# Side-chain substitutions in a minibinder against a Deinococcus immunity protein

The binder covered a surface of helices and loops on a contact-dependent growth inhibition system immunity protein from Deinococcus, where nonpolar side chains lay among polar ones. All structures and effects described here came from computation, and none from experiment.

Target sequence: MRKPKASGQKKRKPIDTASSLAQLYQLRQPFSVGPDGQPSTFGSGLIDRCERLLVKPLRQFEPGDLRVMLYQQFYPETLVPLALPLLEQEPLLDGDGYPGDLLSSVLHQNASFWRNSPDLLSRIKTVVDQALSENGLSESERVSIEAFKAKMERPFADVLK

Starting binder, 63 residues: SIIEEVKKKVKSRDQLKLLLRIFRNALKHGDTDEFKDIFSEEDIKEIIEYAYKELGKDDSFFN

Folding the sequences together gives this model.
């Protein structure tokens, strides 16, 4: 059986933010890139943006870049750790959509991601509690965040003891 | 056909994986208006089906 010291249980190694996602995950290039300022081969702003973000150095990601990719559930093992320090400073950080959109995208990850990442779950729970205490939290955002809390408390209560 | 367009424009398996994830999420969450001028909902369903066939069982980890 593997060692209990299990570095392989995805102990968090520092992320090389000089790399892009394509470099870290060894994605085959080329991704479709039009001339500067031109639509991609599909003419979709969302597809174009996601393709460009795959080759953008992670250190250059803006909060909206994290929001877009995490809403699509791309590479949460890499991108949630990058979003957490920002959200710990500002839980309702506006990722170029609306206040709280980055947090919403981070919470959007499936249950298996959170189950497999208890350290990240612990950190995001603190952010969620901070967000719920914010004066600027809308009622719809409050409802959504409370639903996340309730969902995570049920499946993970026994595991997190 | 829409599949012939996709075959001409998709350059790698990883690009096809990206499209599959985006389109599955759009259908799942009702966000297809993002594509209404490019892909009908039926086009999106056809592309998803094509992507599953091309990528095979190895992409079940997208679930």
């Amino acid at each position: 059986m593997r060692k209990p010291k299990a570095s392989g249980q995805k102990k968090r190694k520092p992320i090389d933010t000089a790399s892009s996602l394509a470099q870290l995950y060894q994605l085959r290039q080329p991704f479709s890139v039009g001339p500067d300022g031109q639509p991609s081969t599909f003419g979709s702003g969302l597809i174009d943006r996601c393709e460009r973000l795959l080759v953008k150095p992670l250190r250059q990601f803006e909060p909206g870049d994290l929001r877009v990719m995490l809403y699509q559930q791309f590479y949460p093992e890499t991108l949630v750790p990058l979003a957490l320090p920002l959200l710990e400073q500002e839980p309702l950080l506006d990722g170029d959509g609306y206040p709280g959109d980055l947090l919403s995208s981070v919470l959007h990850q499936n249950a298996s991601f959170w189950r497999n990442s208890p350290d990240l779950l612990s950190r995001i729970k603190t952010v969620v509690d901070q967000a719920l205490s914010e004066n600027g939290l809308s009622e719809s955002e409050r409802v959504s965040i409370e639903a996340f809390k309730a969902k995570m408390e049920r499946p993970f209560a026994d595991v997190l003891k | 056909s829409i599949i012939e367009e996709v075959k001409k424009k998709v350059k790698s398996r990883d690009q096809l994986k990206l499209l599959l994830r985006i389109f599955r999420n759009a259908l799942k969450h009702g966000d297809t208006d993002e594509f209404k001028d490019i892909f009908s909902e039926e086009d999106i369903k056809e592309i998803i089906e094509y992507a599953y066939k091309e990528l095979g069982k190895d992409d079940s980890f997208f679930n």

The binder's second helix lay across target Ile47, Cys50 and Phe74, while its first and third helices reached the target loop around Phe42. Each step modified the current lead, the best design up to that point.

## Step 1: Lys9 to Arg, Leu19 to Phe, Ile22 to Met

Lys9 to Arg, Leu19 to Phe and Ile22 to Met were evaluated together for binding, and the prediction was strongly unfavorable. Lys9 and Leu19 had rested against target Phe42, and Ile22 against target Leu46, Ile47 and Cys50. The variant could not be placed reliably, leaving the cause unresolved.

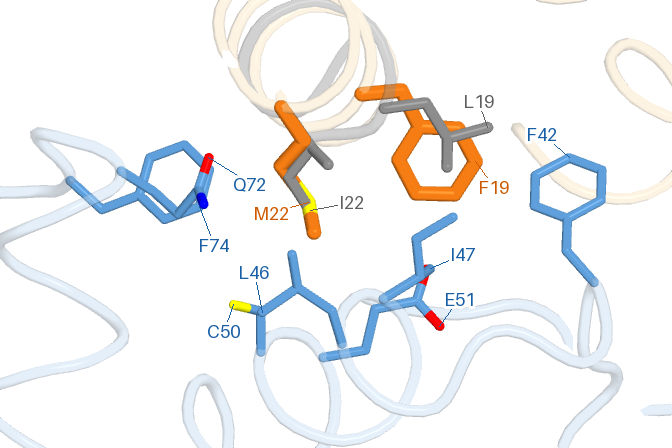
Binder Ile22 to Met and Leu19 to Phe, with old side chains gray, new ones orange, and target residues including Phe42, Ile47 and Cys50 blue. Each close-up shows one of several predicted models, with close polar atoms joined by dashes; a bond that most other predictions lack is treated as absent in the text.

## Step 2: Asp14 to Glu, Phe35 to Tyr, Phe39 to Gln

Predicted affinity was severely compromised by Asp14 to Glu, Phe35 to Tyr and Phe39 to Gln. Asp14 had hydrogen-bonded to the target Arg28 backbone, while Phe35 and Phe39 had covered target Ile47 and Phe42, respectively. No dependable binding mode emerged, perhaps because polar groups suited these nonpolar partners poorly.

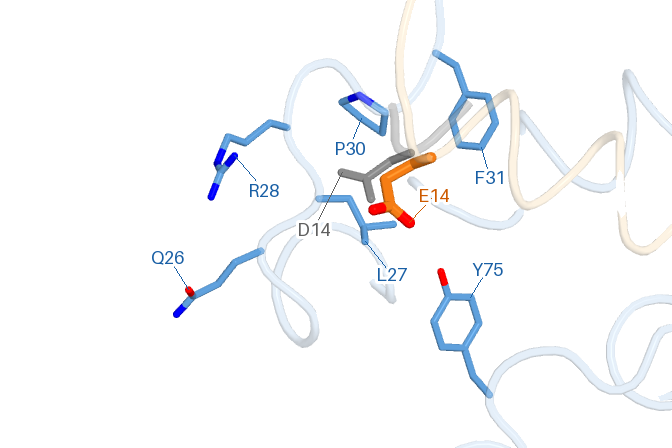
Binder Asp14 to Glu beside target Leu27, Arg28 and Phe31.

## Step 3: Val10 to Ala

Carrying Val10 to Ala, the binder was predicted to bind less well than the current lead. Valine had only grazed target Phe42, and alanine made no lasting contact. So marginal a loss did not readily explain the result.

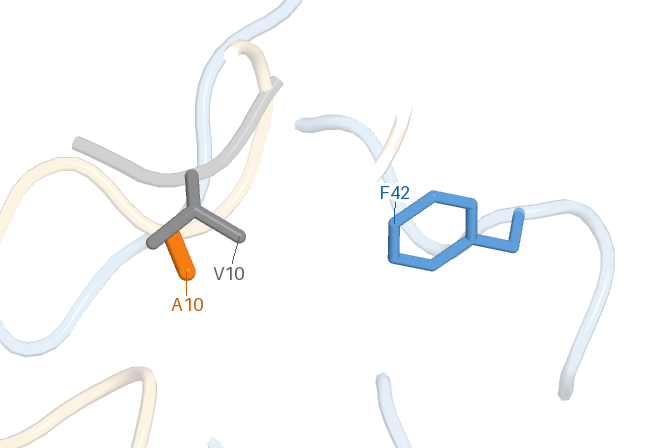
Binder Val10 to Ala near target Phe42.

## Step 4: Leu18 to Phe, Leu19 to Phe, Phe35 to Leu

Leu18 to Phe, Leu19 to Phe and Phe35 to Leu produced weaker predicted binding. The new Phe18 and Phe19 additionally reached target Phe31 and Thr41, respectively, but Leu35 lost target Ser44, and binder Gln15 lost its hydrogen bond to target Glu51. The individual effects could not be separated.

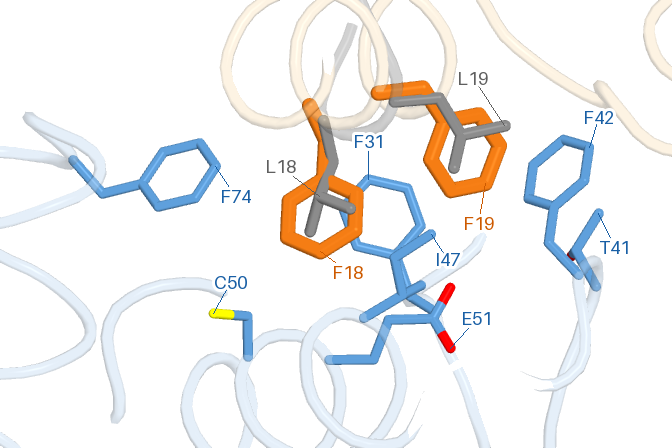
Binder Leu18 to Phe and Leu19 to Phe among target Phe31, Thr41, Phe42 and Ile47.

## Step 5: Lys9 to Met, Ile22 to Val, Phe39 to Leu

Lys9 to Met, Ile22 to Val and Phe39 to Leu gave what was probably a worse binder, as modelled. Met9 and Leu39 still met target Phe42, but methionine could not keep lysine's hydrogen bond to the target Thr41 backbone. The shorter Val22 lost target Ile47, Cys50 and Gln72, suggesting an underfilled site.

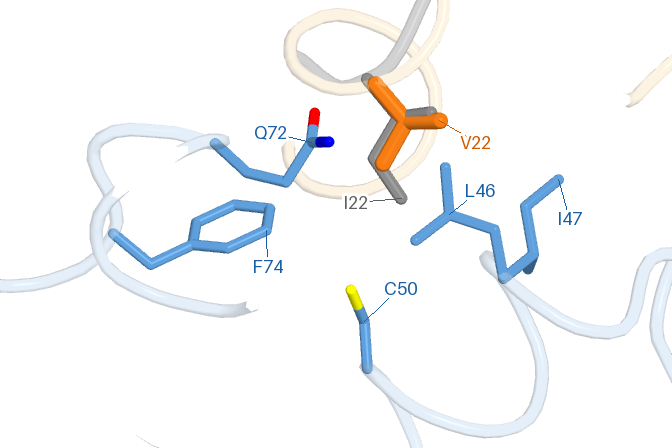
Binder Ile22 to Val beside target Leu46, Ile47, Cys50 and Phe74.

## Step 6: Leu18 to Glu, Arg21 to Glu, Glu34 to Asp

For Leu18 to Glu, Arg21 to Glu and Glu34 to Asp, the computed verdict on binding was strongly unfavorable. Leu18 had lain against target Glu51, Leu54 and Phe74, and Arg21 had hydrogen-bonded to the target Gln73 backbone. The variant's position was uncertain, but a carboxylate in that largely nonpolar site, beside Glu51, was a plausible liability.

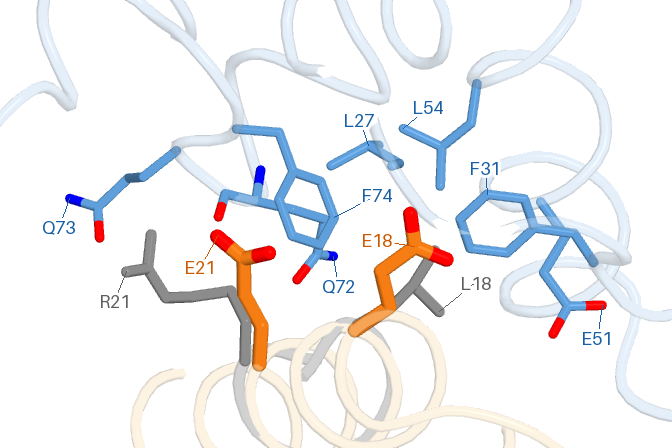
Binder Leu18 to Glu and Arg21 to Glu, laid onto the earlier design's pose, near target Glu51, Gln73 and Phe74.

## Step 7: Ile22 to Phe

Expected affinity fell sharply with Ile22 to Phe alone. Isoleucine had nestled among target Leu46, Ile47, Cys50, Gln72 and Phe74, whereas the variant found no convincing placement. The rigid ring was probably too bulky for this space.

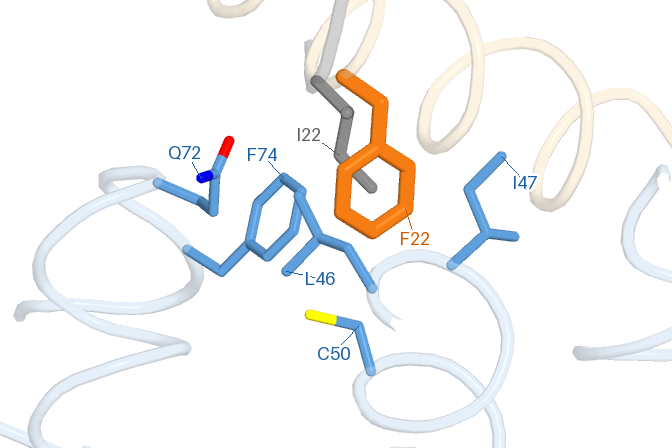
Binder Ile22 to Phe among target Leu46, Ile47, Cys50, Gln72 and Phe74.

## Step 8: Lys8 to Arg, Leu20 to Ala, Asp31 to Ala

With Lys8 to Arg, Leu20 to Ala and Asp31 to Ala, the binder roughly matched the current lead in predicted binding. Positions 8 and 20 had no persistent target contact before or after. Ala31 gave up the hydrogen bond to target Tyr71, which seemed dispensable, although a new bond from binder Gln15 to target Thr41 may have compensated.

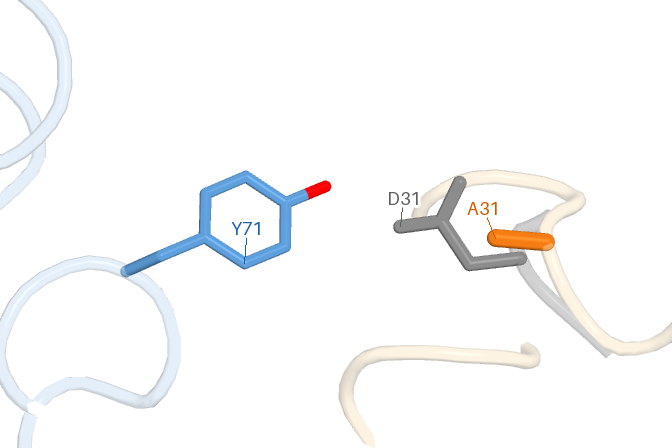
Binder Asp31 to Ala beside target Tyr71.

## Step 9: Lys9 to Glu, Ser12 to Asp, Ile22 to Thr

What Lys9 to Glu, Ser12 to Asp and Ile22 to Thr produced was far weaker predicted binding. No trustworthy complex was obtained. Glutamate could not donate lysine's hydrogen bond to target Thr41, and threonine brought a hydroxyl to a mainly nonpolar site; either may have contributed.

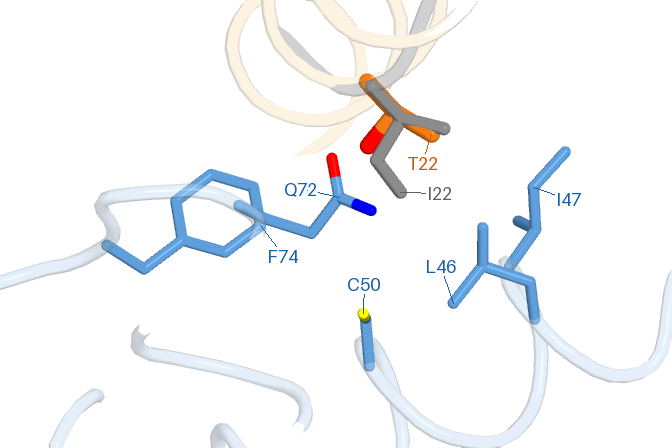
Binder Ile22 to Thr, laid onto the earlier design's pose, near target Ile47, Cys50 and Phe74.

## Step 10: Leu18 to Ile, Arg21 to Tyr, Asn25 to Tyr

The variant with Leu18 to Ile, Arg21 to Tyr and Asn25 to Tyr was modelled as probably a much worse binder. Arg21 and Asn25 had hydrogen-bonded to the backbone of target Gln73 and Gln72, respectively. Bulky tyrosines may have disrupted this polar edge, though the variant's placement was too doubtful to tell.

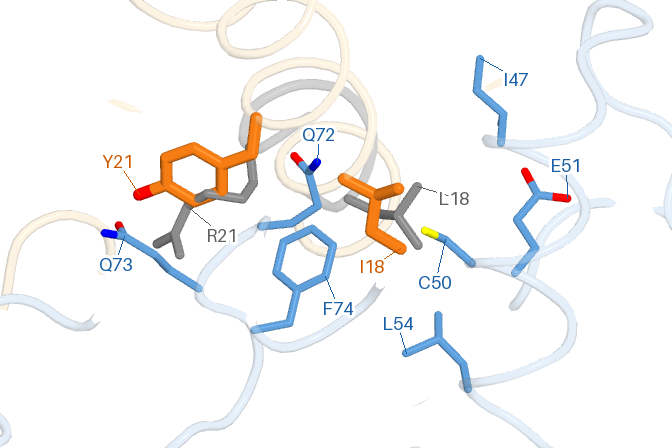
Binder Leu18 to Ile and Arg21 to Tyr near target Leu54, Gln72, Gln73 and Phe74.

## Step 11: Phe35 to Trp

Phe35 to Trp was assessed alone, and the predicted effect on binding was strongly unfavorable. Tryptophan kept phenylalanine's contacts with target Ser44 and Ile47 and added Leu46. The contacts therefore did not explain the decline, although the larger ring may have fitted awkwardly.

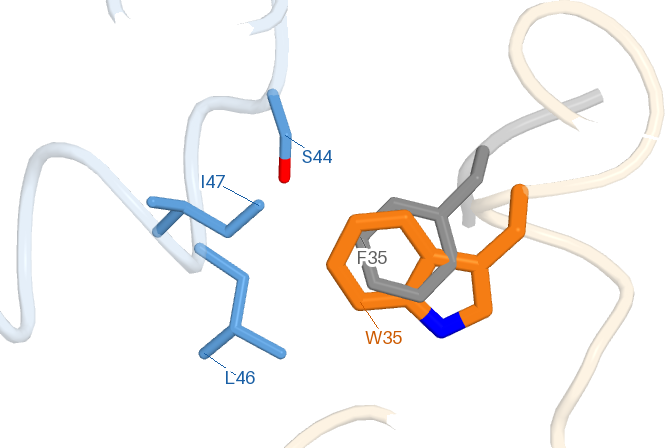
Binder Phe35 to Trp against target Ser44, Leu46 and Ile47.

## Step 12: His29 to Asp

Computed affinity was essentially unaltered by His29 to Asp. Histidine had leaned on target His108, whereas aspartate hydrogen-bonded to target Tyr71, apparently an even exchange.

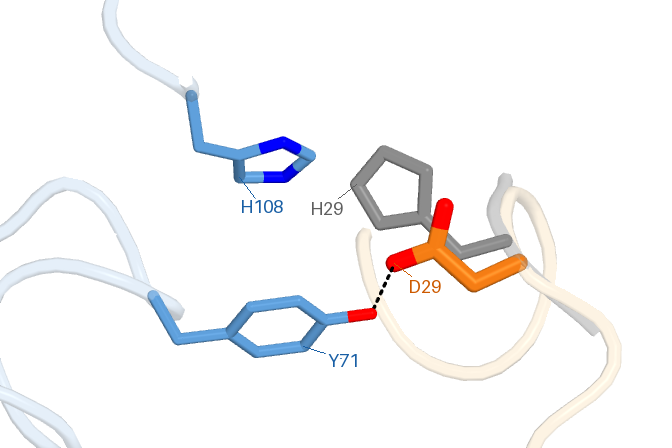
Binder His29 to Asp near target Tyr71 and His108.

## Step 13: Ser12 to Thr, Leu18 to Phe, His29 to Phe

Carrying Ser12 to Thr, Leu18 to Phe and His29 to Phe, the binder improved in predicted binding and became the current lead. Thr12 settled against target Arg28, which serine had only brushed. Phe18 kept leucine's partners and added target Phe31 and Ile47, while Phe29 shifted from target His108 to Tyr71.

Broader nonpolar packing plausibly outweighed the lost hydrogen bond between binder Gln15 and target Glu51. No single substitution could be credited, and Phe18 had also appeared in the unfavorable step 4.

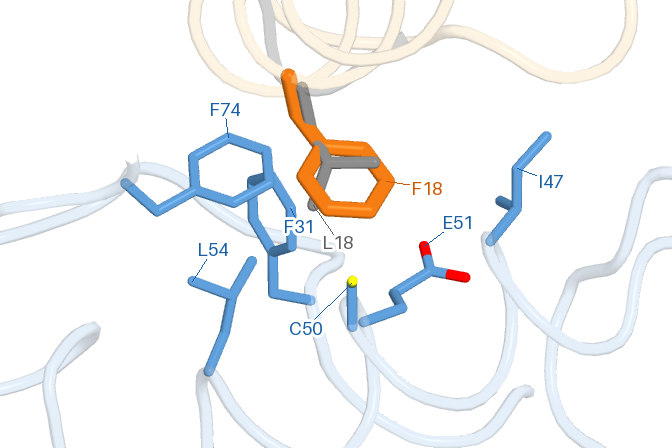
Binder Leu18 to Phe among target Phe31, Ile47, Cys50, Glu51, Leu54 and Phe74.

## Step 14: Leu19 to Glu, Lys28 to Ala, Glu34 to Ser

Leu19 to Glu, Lys28 to Ala and Glu34 to Ser yielded much weaker modelled binding. Glu19 hydrogen-bonded to target Thr41, but put a charge against target Phe42 and Ile47, close to the like-charged Glu51, which was probably costly. Ala28 lost a glancing contact with target Gln73, and Ser34 scarcely reached target Leu46.

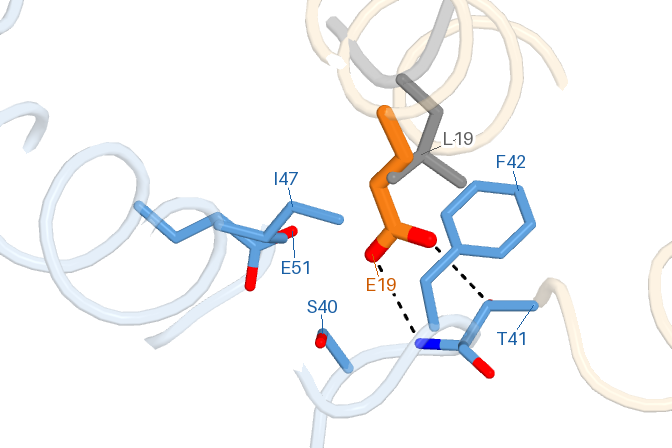
Binder Leu19 to Glu near target Thr41, Phe42, Ile47 and Glu51.

## Step 15: Lys57 to Leu

Lys57 to Leu was predicted to make a probably better binder, and was carried into the current lead. Neither side chain at this loop position engaged the target steadily, but the backbone of binder Phe62 gained a hydrogen bond to target Asn110. The effect may have been indirect, through a repositioned tail.

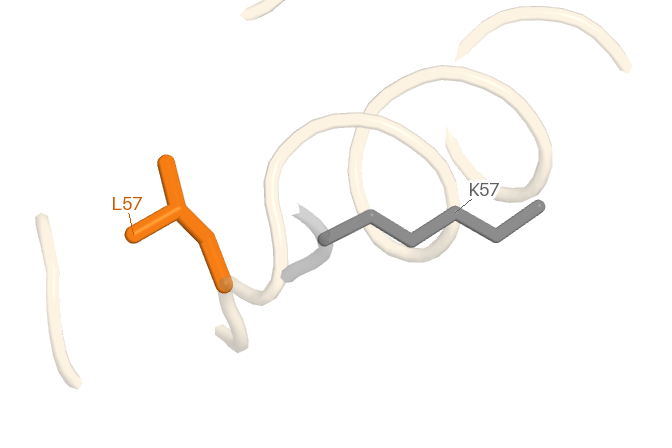
Binder Lys57 to Leu, with the old binder laid onto the new pose and no target residue close enough to draw.

## Step 16: Phe29 to Ile, Glu34 to Asp, Phe39 to Tyr

Evaluated together, Phe29 to Ile, Glu34 to Asp and Phe39 to Tyr were predicted to be unfavorable for binding. In the current lead, Phe29 touched both target Tyr71 and His108; Ile29 kept only Tyr71, with which binder Asp31 lost contact. Asp34 retained target Leu46, but Tyr39 hardly met target Phe42. Looser packing in both regions was a possible cause.

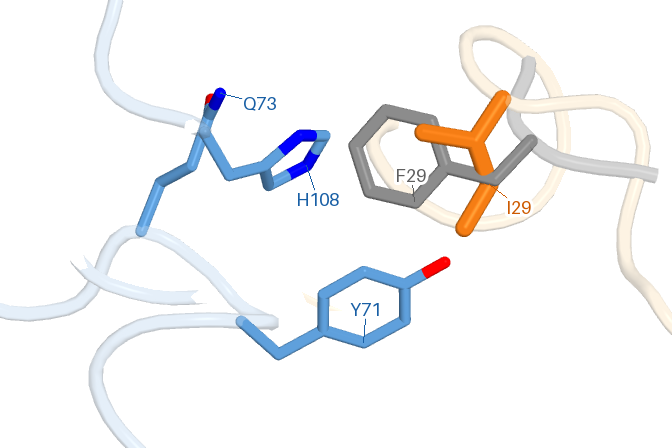
Binder Phe29 to Ile near target Tyr71, Gln73 and His108.

## Step 17: Thr12 to Ser, Phe18 to Leu, Phe29 to Thr

Predicted affinity was compromised by Thr12 to Ser, Phe18 to Leu and Phe29 to Thr. Ser12 merely skimmed target Arg28, Leu18 lost target Phe31 and Ile47, and Thr29 lost target His108. A new hydrogen bond from binder Asn25 to His108 apparently did not compensate, supporting the joint value of the larger side chains.

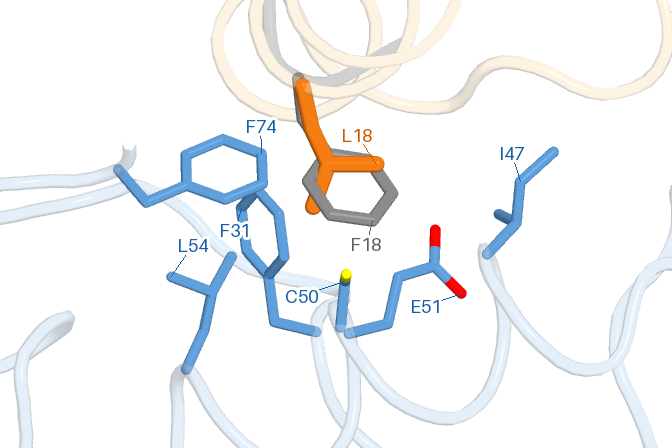
Binder Phe18 to Leu among target Phe31, Ile47, Leu54 and Phe74.

## Step 18: Val6 to Ile

With Val6 to Ile, the binder was about unchanged in predicted binding, and the current lead was retained. Isoleucine made fuller contact with target Phe42 than valine had, but binder Lys9 no longer rested on target Thr41, perhaps cancelling the gain.

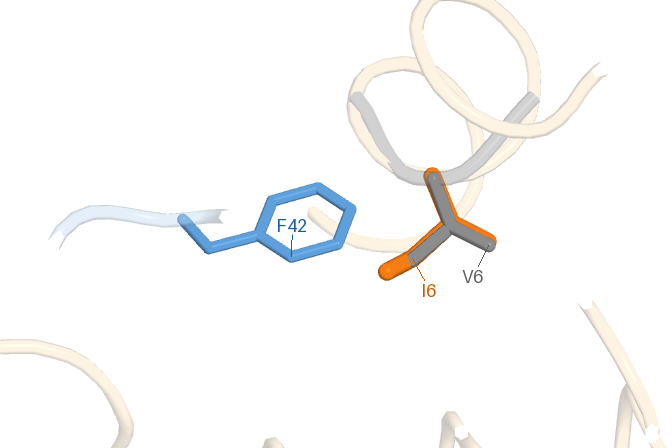
Binder Val6 to Ile beside target Phe42.

## The final design

The best design, from step 15, combined Ser12 to Thr, Leu18 to Phe, His29 to Phe and Lys57 to Leu. Its interface was modelled with confidence, and its predicted binding was far better than that of the starting binder.

Final sequence: SIIEEVKKKVKTRDQLKFLLRIFRNALKFGDTDEFKDIFSEEDIKEIIEYAYKELGLDDSFFN

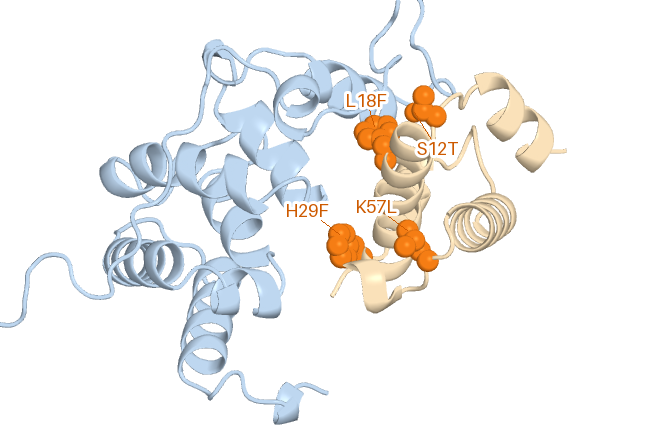
The whole final complex, with the target pale blue, the binder pale orange and side chains differing from the start as orange spheres.

## What the target wants from a binder

The predictions favored a closely fitted nonpolar center: binder Phe18, Leu19 and Ile22 over the patch formed by target Phe31, Phe42, Ile47, Cys50 and Phe74, flanked by binder Phe35 and Phe39. Around it, the preferred design kept Asp14, Arg21 and Asn25 as hydrogen-bonding partners for the target backbone, with Lys9 near target Thr41. Thr12 and Phe29 helped as a set with Phe18, and Leu57 helped without touching the target.

The clearest things to avoid were larger rings at binder positions 22 and 35 and trimming Val10 to alanine, each predicted to weaken binding on its own. Acidic residues at 18 or 19, smaller ones at 22 and more polar ones at 39 were also disfavored, though only ever in combinations. Added contacts alone did not ensure better predicted binding; size and polarity apparently had to suit each site.